Biochemist: How does a small protein grip a surface that mixes acidic side chains, aromatic rings and an exposed strand edge? That is the problem posed by this site on Immunity protein 22 from Bacillota.

The target sequence is: MKTYYVWIGTFEECDFEEYWDNETYENETELWKKGQRAKPGEDLKCGFCKEMGLEEFDKKDFWFSVRTSLCNTRELAKDYIADLDEFERKCKEKGILEGNVIWGVSVDDFPDLEPEACGSMAYVGEVEC

The starting minibinder is: MRRLTRRERAAARARALFRLFRRLLAWSPRVTVTLDLGSGSITFDSENPDEDEAALDRFLAAQ

A model of the two together, with the target as the first chain:
């Protein structure tokens, strides 16, 4: 059982890729390292990486669920979070009642993250999954 | 030759979301994408990869 930083957000369908897809930035970074391209600009990063000041994520250390409609926090979290009652309590304490996106990043693998730097999603807390 | 119907637009949206789901899998090993419609919903889940394409096919056939 691992602990994750967890966020809930509300995104328009057209914004799903832009917020999480870091592929272009990562590809240009590899070409820069080989001496084939100029260093890529920050504008190529996905939205999350821009907000957190990150270059890339370990693909094995995160999960997310995306819906086209809003739902309550328990429904968003049900397949990912071990203690849904505690999770709902944390959400209510922060005034988080619903969303269409939930996202988790491993605390053990990213101990230096500043989760509240994310302005596009509401940070719930560290949660066991 | 007529304009897209509401059924045809729903099918196009479902196909687009399936393509999105497939692209997100290249980035993350654990992904769920749910398309919510007035008539119901369809979920693509990385934990059931063989069933996701069949779910799309069933949705399209029901339109």
């Amino acid at each position: 059982m691992k602990t994750y930083y967890v966020w809930i957000g509300t995104f328009e369908e057209c914004d799903f890729e832009e917020y999480w897809d870091n592929e272009t930035y990562e590809n240009e970074t590899e070409l820069w390292k080989k001496g084939q391209r100029a260093k890529p600009g920050e504008d190529l990063k996905c939205g999350f990486c821009k907000e957190m000041g990150l270059e890339e994520f370990d693909k094995k250390d995160f999960w997310f669920s995306v819906r086209t409609s809003l739902c309550n926090t328990r429904e968003l979290a049900k397949d990912y979070i071990a203690d849904l009652d505690e999770f709902e309590r944390k959400c209510k304490e922060k005034g988080i009642l619903e969303g269409n996106v939930i996202w988790g990043v491993s605390v053990d693998d990213f101990p230096d993250l500043e989760p509240e730097a994310c302005g596009s999603m509401a940070y719930v807390g560290e949660v066991e999954c | 030759m007529r304009r897209l119907t509401r059924r045809e637009r729903a099918a196009a949206r479902a196909r687009a979301l399936f393509r999105l789901f497939r692209r997100l899998l290249a980035w993350s090993p654990r992904v769920t994408v749910t398309l919510d419609l007035g008539s119901g919903s369809i979920t693509f889940d990385s934990e059931n990869p063989d069933e996701d394409e069949a779910a799309l096919d069933r949705f399209l056939a029901a339109q």

Structural biologist: The binder's first helix offers arginines to the acids, and leucines and a tryptophan to the rings, while its strand pairs with the backbone of target F64, V66 and T68. All structures and effects on binding here are computed, judged from a model's assessment of the interface rather than measured.

Biochemist: What does A26R do in the binder's first helix?

Structural biologist: It is predicted to be helpful. Alanine only grazes target K59, whereas arginine lies against target E23 and forms a salt bridge with it. A long, positive side chain probably suits this acidic patch. This mutant becomes the current lead.

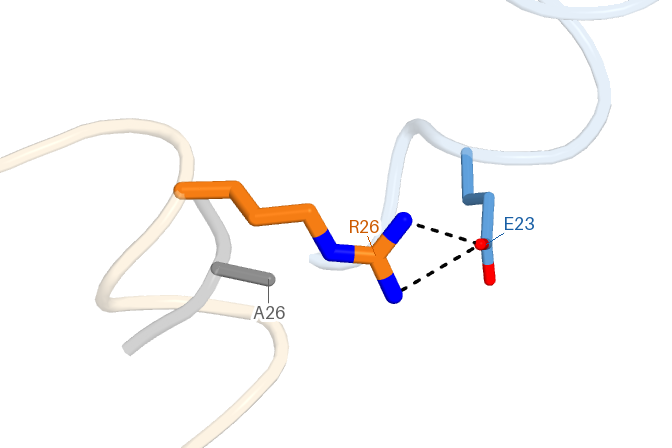
A26R beside target E23, with the old side chain gray, the new one orange and target residues blue. Throughout, dashed lines are the polar contacts of just the one model drawn; the text follows the consensus of the predictions, so the two can differ.

Biochemist: And R13K with R26G, in the same helix?

Structural biologist: That mutant ranks worse. Lysine preserves the salt bridge to target E13, but glycine gives up the one to target E23. Glycine also tends to loosen helices, making it the likelier culprit, though the swaps are not separated.

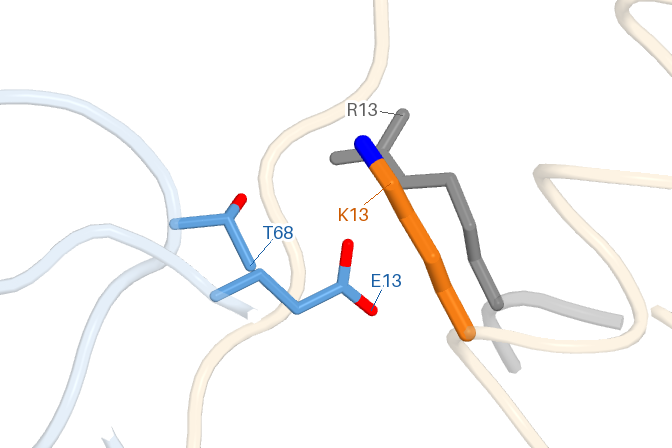
R13K with target E13 and T68.

Biochemist: What about L24M?

Structural biologist: It is predicted to be harmless, ranking about level with the current lead. Leucine reaches from the helix to target W20 and F64, while methionine touches target F64 and V66. One greasy contact seems to replace another, and the lead keeps leucine.

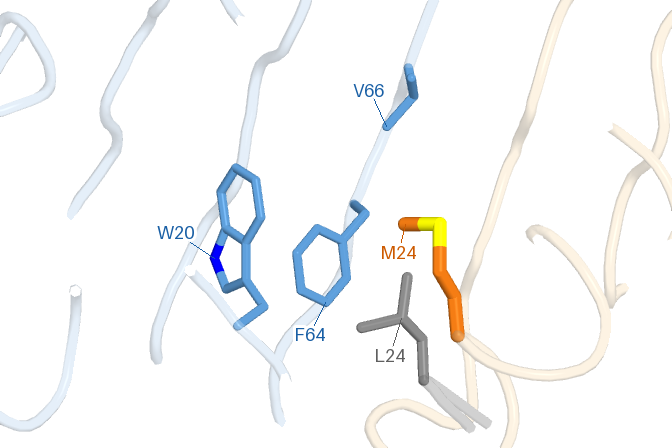
L24M among target W20, F64 and V66.

Biochemist: Suppose W27N in the helix comes with R30K in the strand?

Structural biologist: The pair is computed to be highly unfavorable. In the lead, binder W27 nestles against target W20, D21, N22, F57 and F62, and binder R30 rests on target W63 and Y80. The mutant cannot be placed reliably, so its contacts are unknown. Losing a large ring among aromatics is a plausible cause.

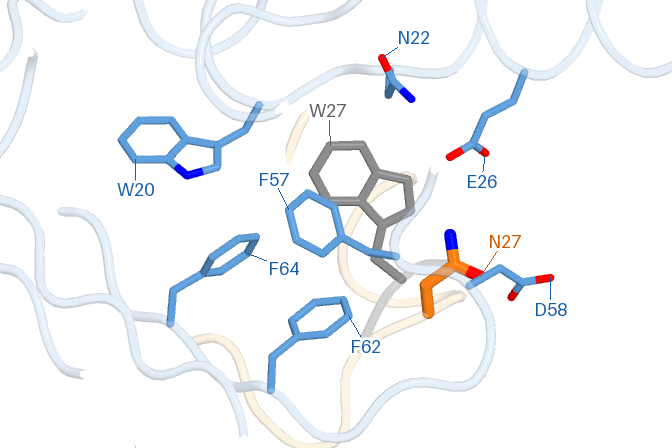
W27N superimposed on the earlier pose, with target W20, F57, F62 and F64.

Biochemist: How do P29E in the loop and T32S in the strand fare?

Structural biologist: Together they are superior by the score. Proline hardly reaches target F62, whereas glutamate lies against target K59 and makes a backbone hydrogen bond with it, perhaps helped by a freer loop. Serine keeps the strand pairing with target F64 and V66, but loses threonine's contact with target S65 and hydrogen bond to target Y80. Binder R19 also gains a salt bridge to target E17. Both swaps enter the current lead.

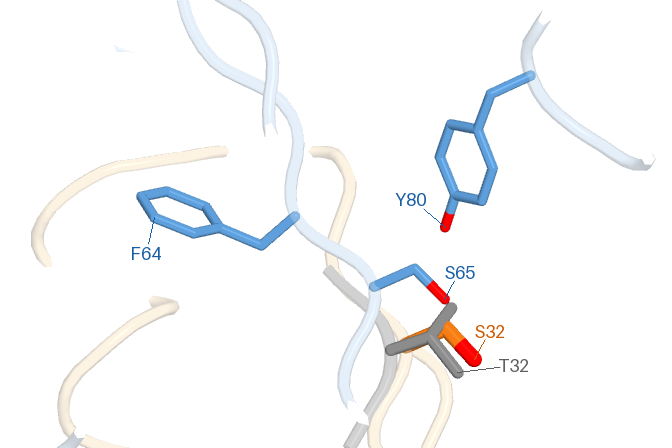
T32S near target F64, S65 and Y80.

Biochemist: What happens with L17R and W27D, both in the helix?

Structural biologist: The mutant ranks far worse. Arginine retains leucine's contacts with target E13 and T68 and forms a salt bridge to that glutamate, while binder R13 loses its own. Aspartate finds no stable partner, where tryptophan touched target W20, N22, C46, C49, F57, F62 and F64. A small, charged group is probably a poor match for that largely nonpolar pocket.

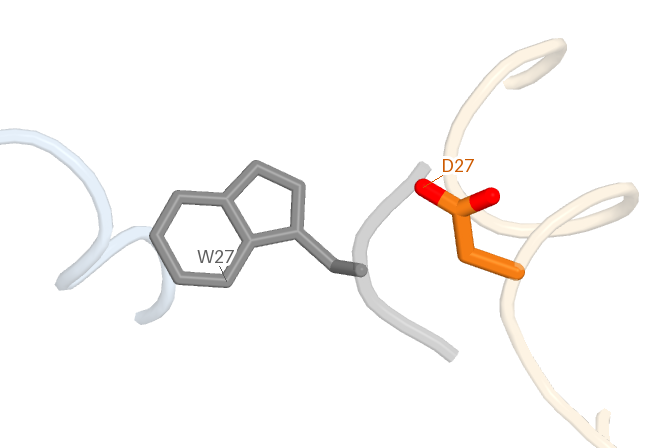
W27D with the old binder superimposed on the new pose and no target residue near enough to draw.

Biochemist: And L17H with the strand swap L35Y?

Structural biologist: They are predicted to be very harmful. Both leucines touch target T68 in the lead, and binder L17 also meets target E13. Rigid, more polar rings may fit badly there, but the mutant has no trustworthy modelled arrangement to confirm that.

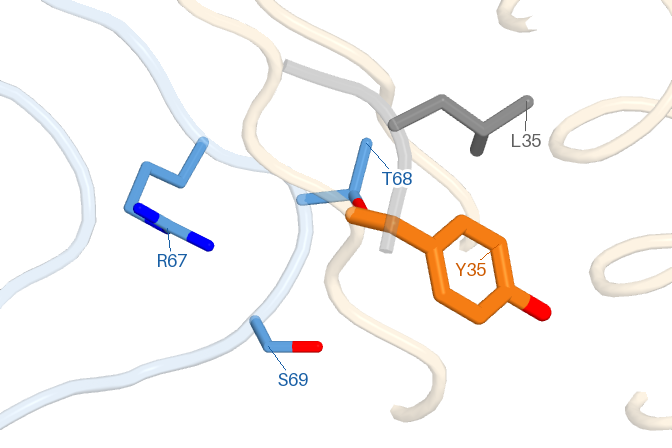
L35Y superimposed on the earlier pose, with target R67, T68 and S69.

Biochemist: What if W27D is paired with R30W?

Structural biologist: That is far inferior by the score, with no dependable placement on the target. It removes both the pocket-filling tryptophan and an arginine that touches target W63 and Y80 and hydrogen bonds to the backbone of target D79. A tryptophan on the strand apparently cannot compensate.

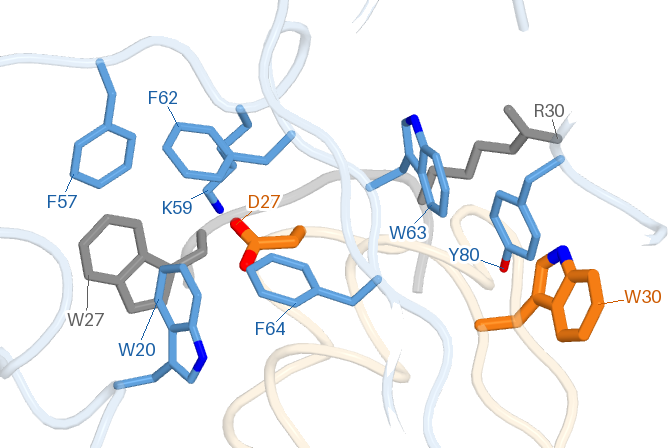
W27D and R30W superimposed on the earlier pose, with target W20, F57, F62, W63, F64 and Y80.

Biochemist: How about V31M alone?

Structural biologist: It is computed to be unfavorable. Either strand residue touches target F64, but with methionine, binder R13 and L17 lose target T68 and binder R19 loses its salt bridge, although other contacts appear. Compact, beta-branched valine may seat the strand and helix better.

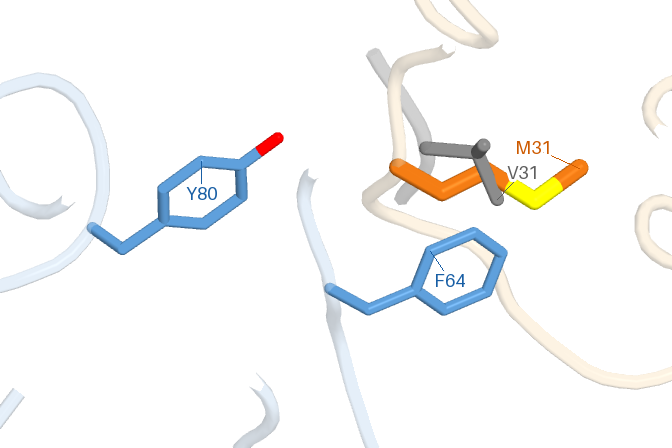
V31M beside target F64 and Y80.

Biochemist: What comes of L17V with D52V?

Structural biologist: This mutant ranks better and becomes the current lead. Binder V17 still touches target E13 but no longer reaches target T68. Position 52, in the binder's second helix, has no lasting target contact before or after. The contacts do not explain the gain, and neither swap can take sole credit.

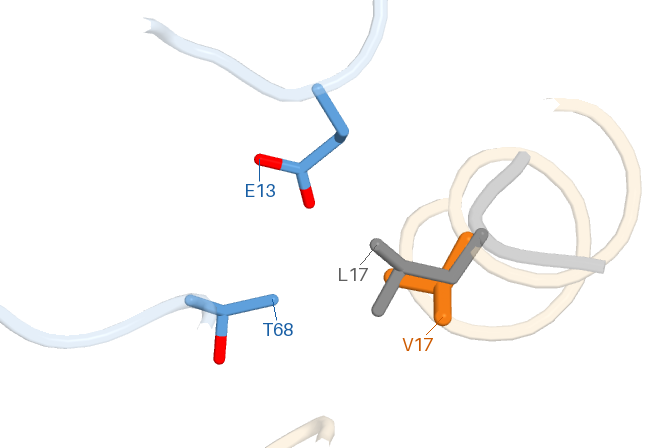
L17V with target E13 and T68.

Biochemist: What does L35T do on the strand?

Structural biologist: It is predicted to be very harmful. Threonine still touches target T68 and even adds a hydrogen bond to it. Meanwhile, binder V17 loses target E13, and the salt bridge to target E17 passes from binder R19 to R23. Leucine's nonpolar bulk seems worth more here than an extra polar bond.

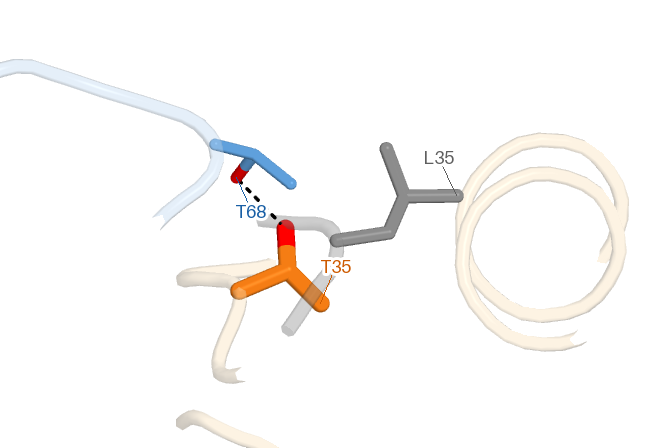
L35T beside target T68.

Biochemist: And L20W in the helix with V33W in the strand?

Structural biologist: The pair ranks far worse. Binder L20 touches target E13, F16 and E17, and its replacement leaves the first of these and reaches target W20 and D21. Binder position 33 stays on target V66, but binder R26 loses its salt bridge, which in this lead goes to target E26. Two big rings may crowd the interface.

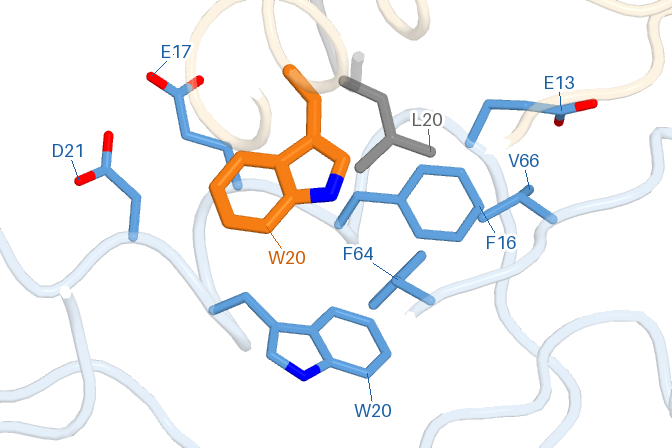
Binder L20W among target E13, F16, E17, W20 and D21.

Biochemist: What about R30K with V33L?

Structural biologist: They are inferior by the score. Leucine keeps valine's contact with target V66. Lysine keeps target W63 and the backbone pairing with target F64, but loses target Y80 and the hydrogen bond to target D79. Arginine's flat guanidinium may offer more than charge, although leucine could share the blame.

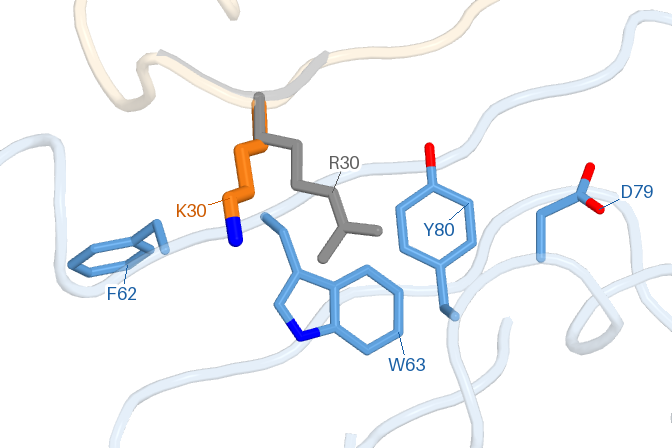
R30K with target F62, W63, D79 and Y80.

Biochemist: How does R13G compare?

Structural biologist: It ranks worse. Arginine touches target T68 and forms a salt bridge with target E13, and glycine does neither. The cost probably reflects those lost contacts, perhaps along with a less stable helix.

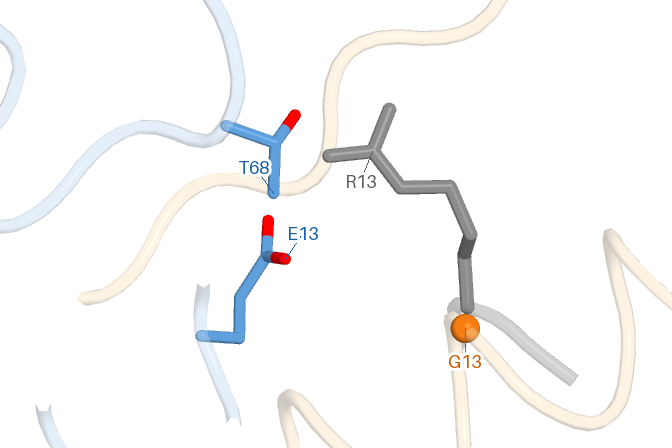
R13G near target E13 and T68.

Biochemist: And L25W with W27M, near the helix's end?

Structural biologist: That combination is computed to be strongly unfavorable. Binder position 25 loses its backbone hydrogen bond to target K59, and the new ring finds no steady partner. Methionine touches only target W20 and D21, leaving the phenylalanines and cysteines that binder W27 reached. Being hydrophobic may not be enough for this pocket.

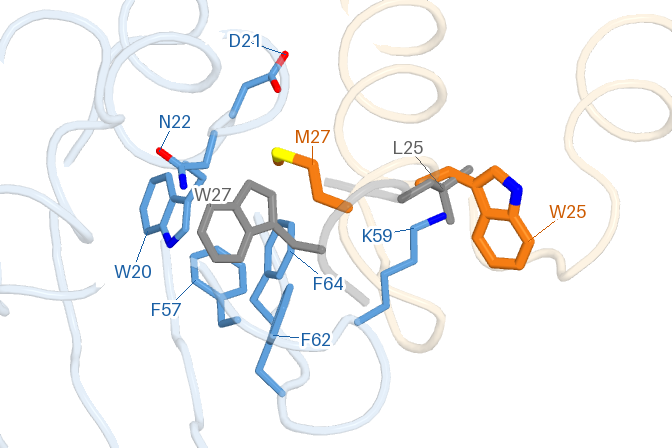
W27M and L25W with target W20, D21, F57, K59, F62 and F64.

Biochemist: What follows from R26E with V33F?

Structural biologist: The mutant is far inferior by the score. The salt bridge to target E26 disappears, and the new glutamate sits near target E23, where repulsion is likely. Phenylalanine keeps target V66 and adds target F16, while several helix contacts rearrange. Charge reversal is a reasonable explanation, but the added bulk may matter too.

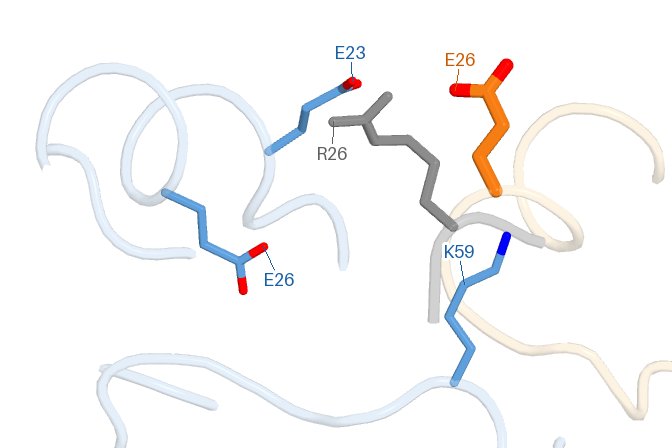
Binder R26E with target E23, E26 and K59.

Biochemist: And R23M with R30A?

Structural biologist: These are predicted to be very harmful together. In the helix, methionine still touches target E17 and W20, but loses the salt bridge to target D21 and the hydrogen bond to target E17's backbone. Alanine keeps the strand pairing and target W63, but loses target Y80 and D79. The remaining packing apparently cannot replace what the arginines supplied.

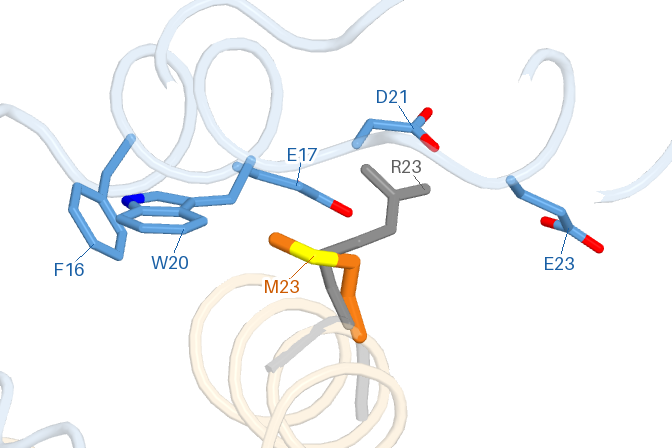
R23M among target F16, E17, W20, D21 and E23.

Biochemist: Which design is best overall?

Structural biologist: The one carrying A26R, P29E, T32S, L17V and D52V. It ranks far better than the start, and its interface is predicted with confidence.

Its sequence is: MRRLTRRERAAARARAVFRLFRRLLRWSERVSVTLDLGSGSITFDSENPDEVEAALDRFLAAQ

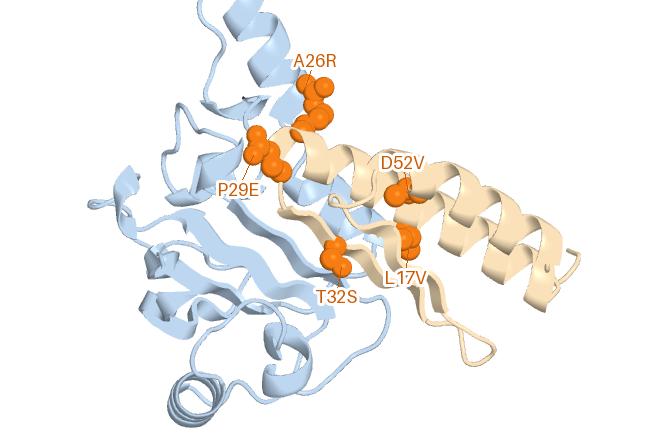
The whole final complex, with the target pale blue, the binder pale orange and side chains that differ from the start as orange spheres.

Biochemist: So what does this target want from a binder?

Structural biologist: The predictions favor a tryptophan at binder position 27 in the aromatic pocket, with helix arginines at 13, 19, 23 and 26 facing target E13, E17, D21 and the E23/E26 patch. Single swaps support binder R13 and R26, while the case for binder W27, and for R30 against target W63 and Y80, rests on paired swaps.

They also favor a strand paired with target F64, V66 and T68, and moderately sized nonpolar side chains on the binder: valine at 17, 31 and 33, leucine at 20 and 35, and leucine or methionine at 24. Binder E29 and S32 are favored as a pair. The changes to avoid, by these predictions, are replacing the pocket tryptophan, stripping the arginines, putting an acid at 26, making 35 polar, and crowding 20 and 33 with large rings.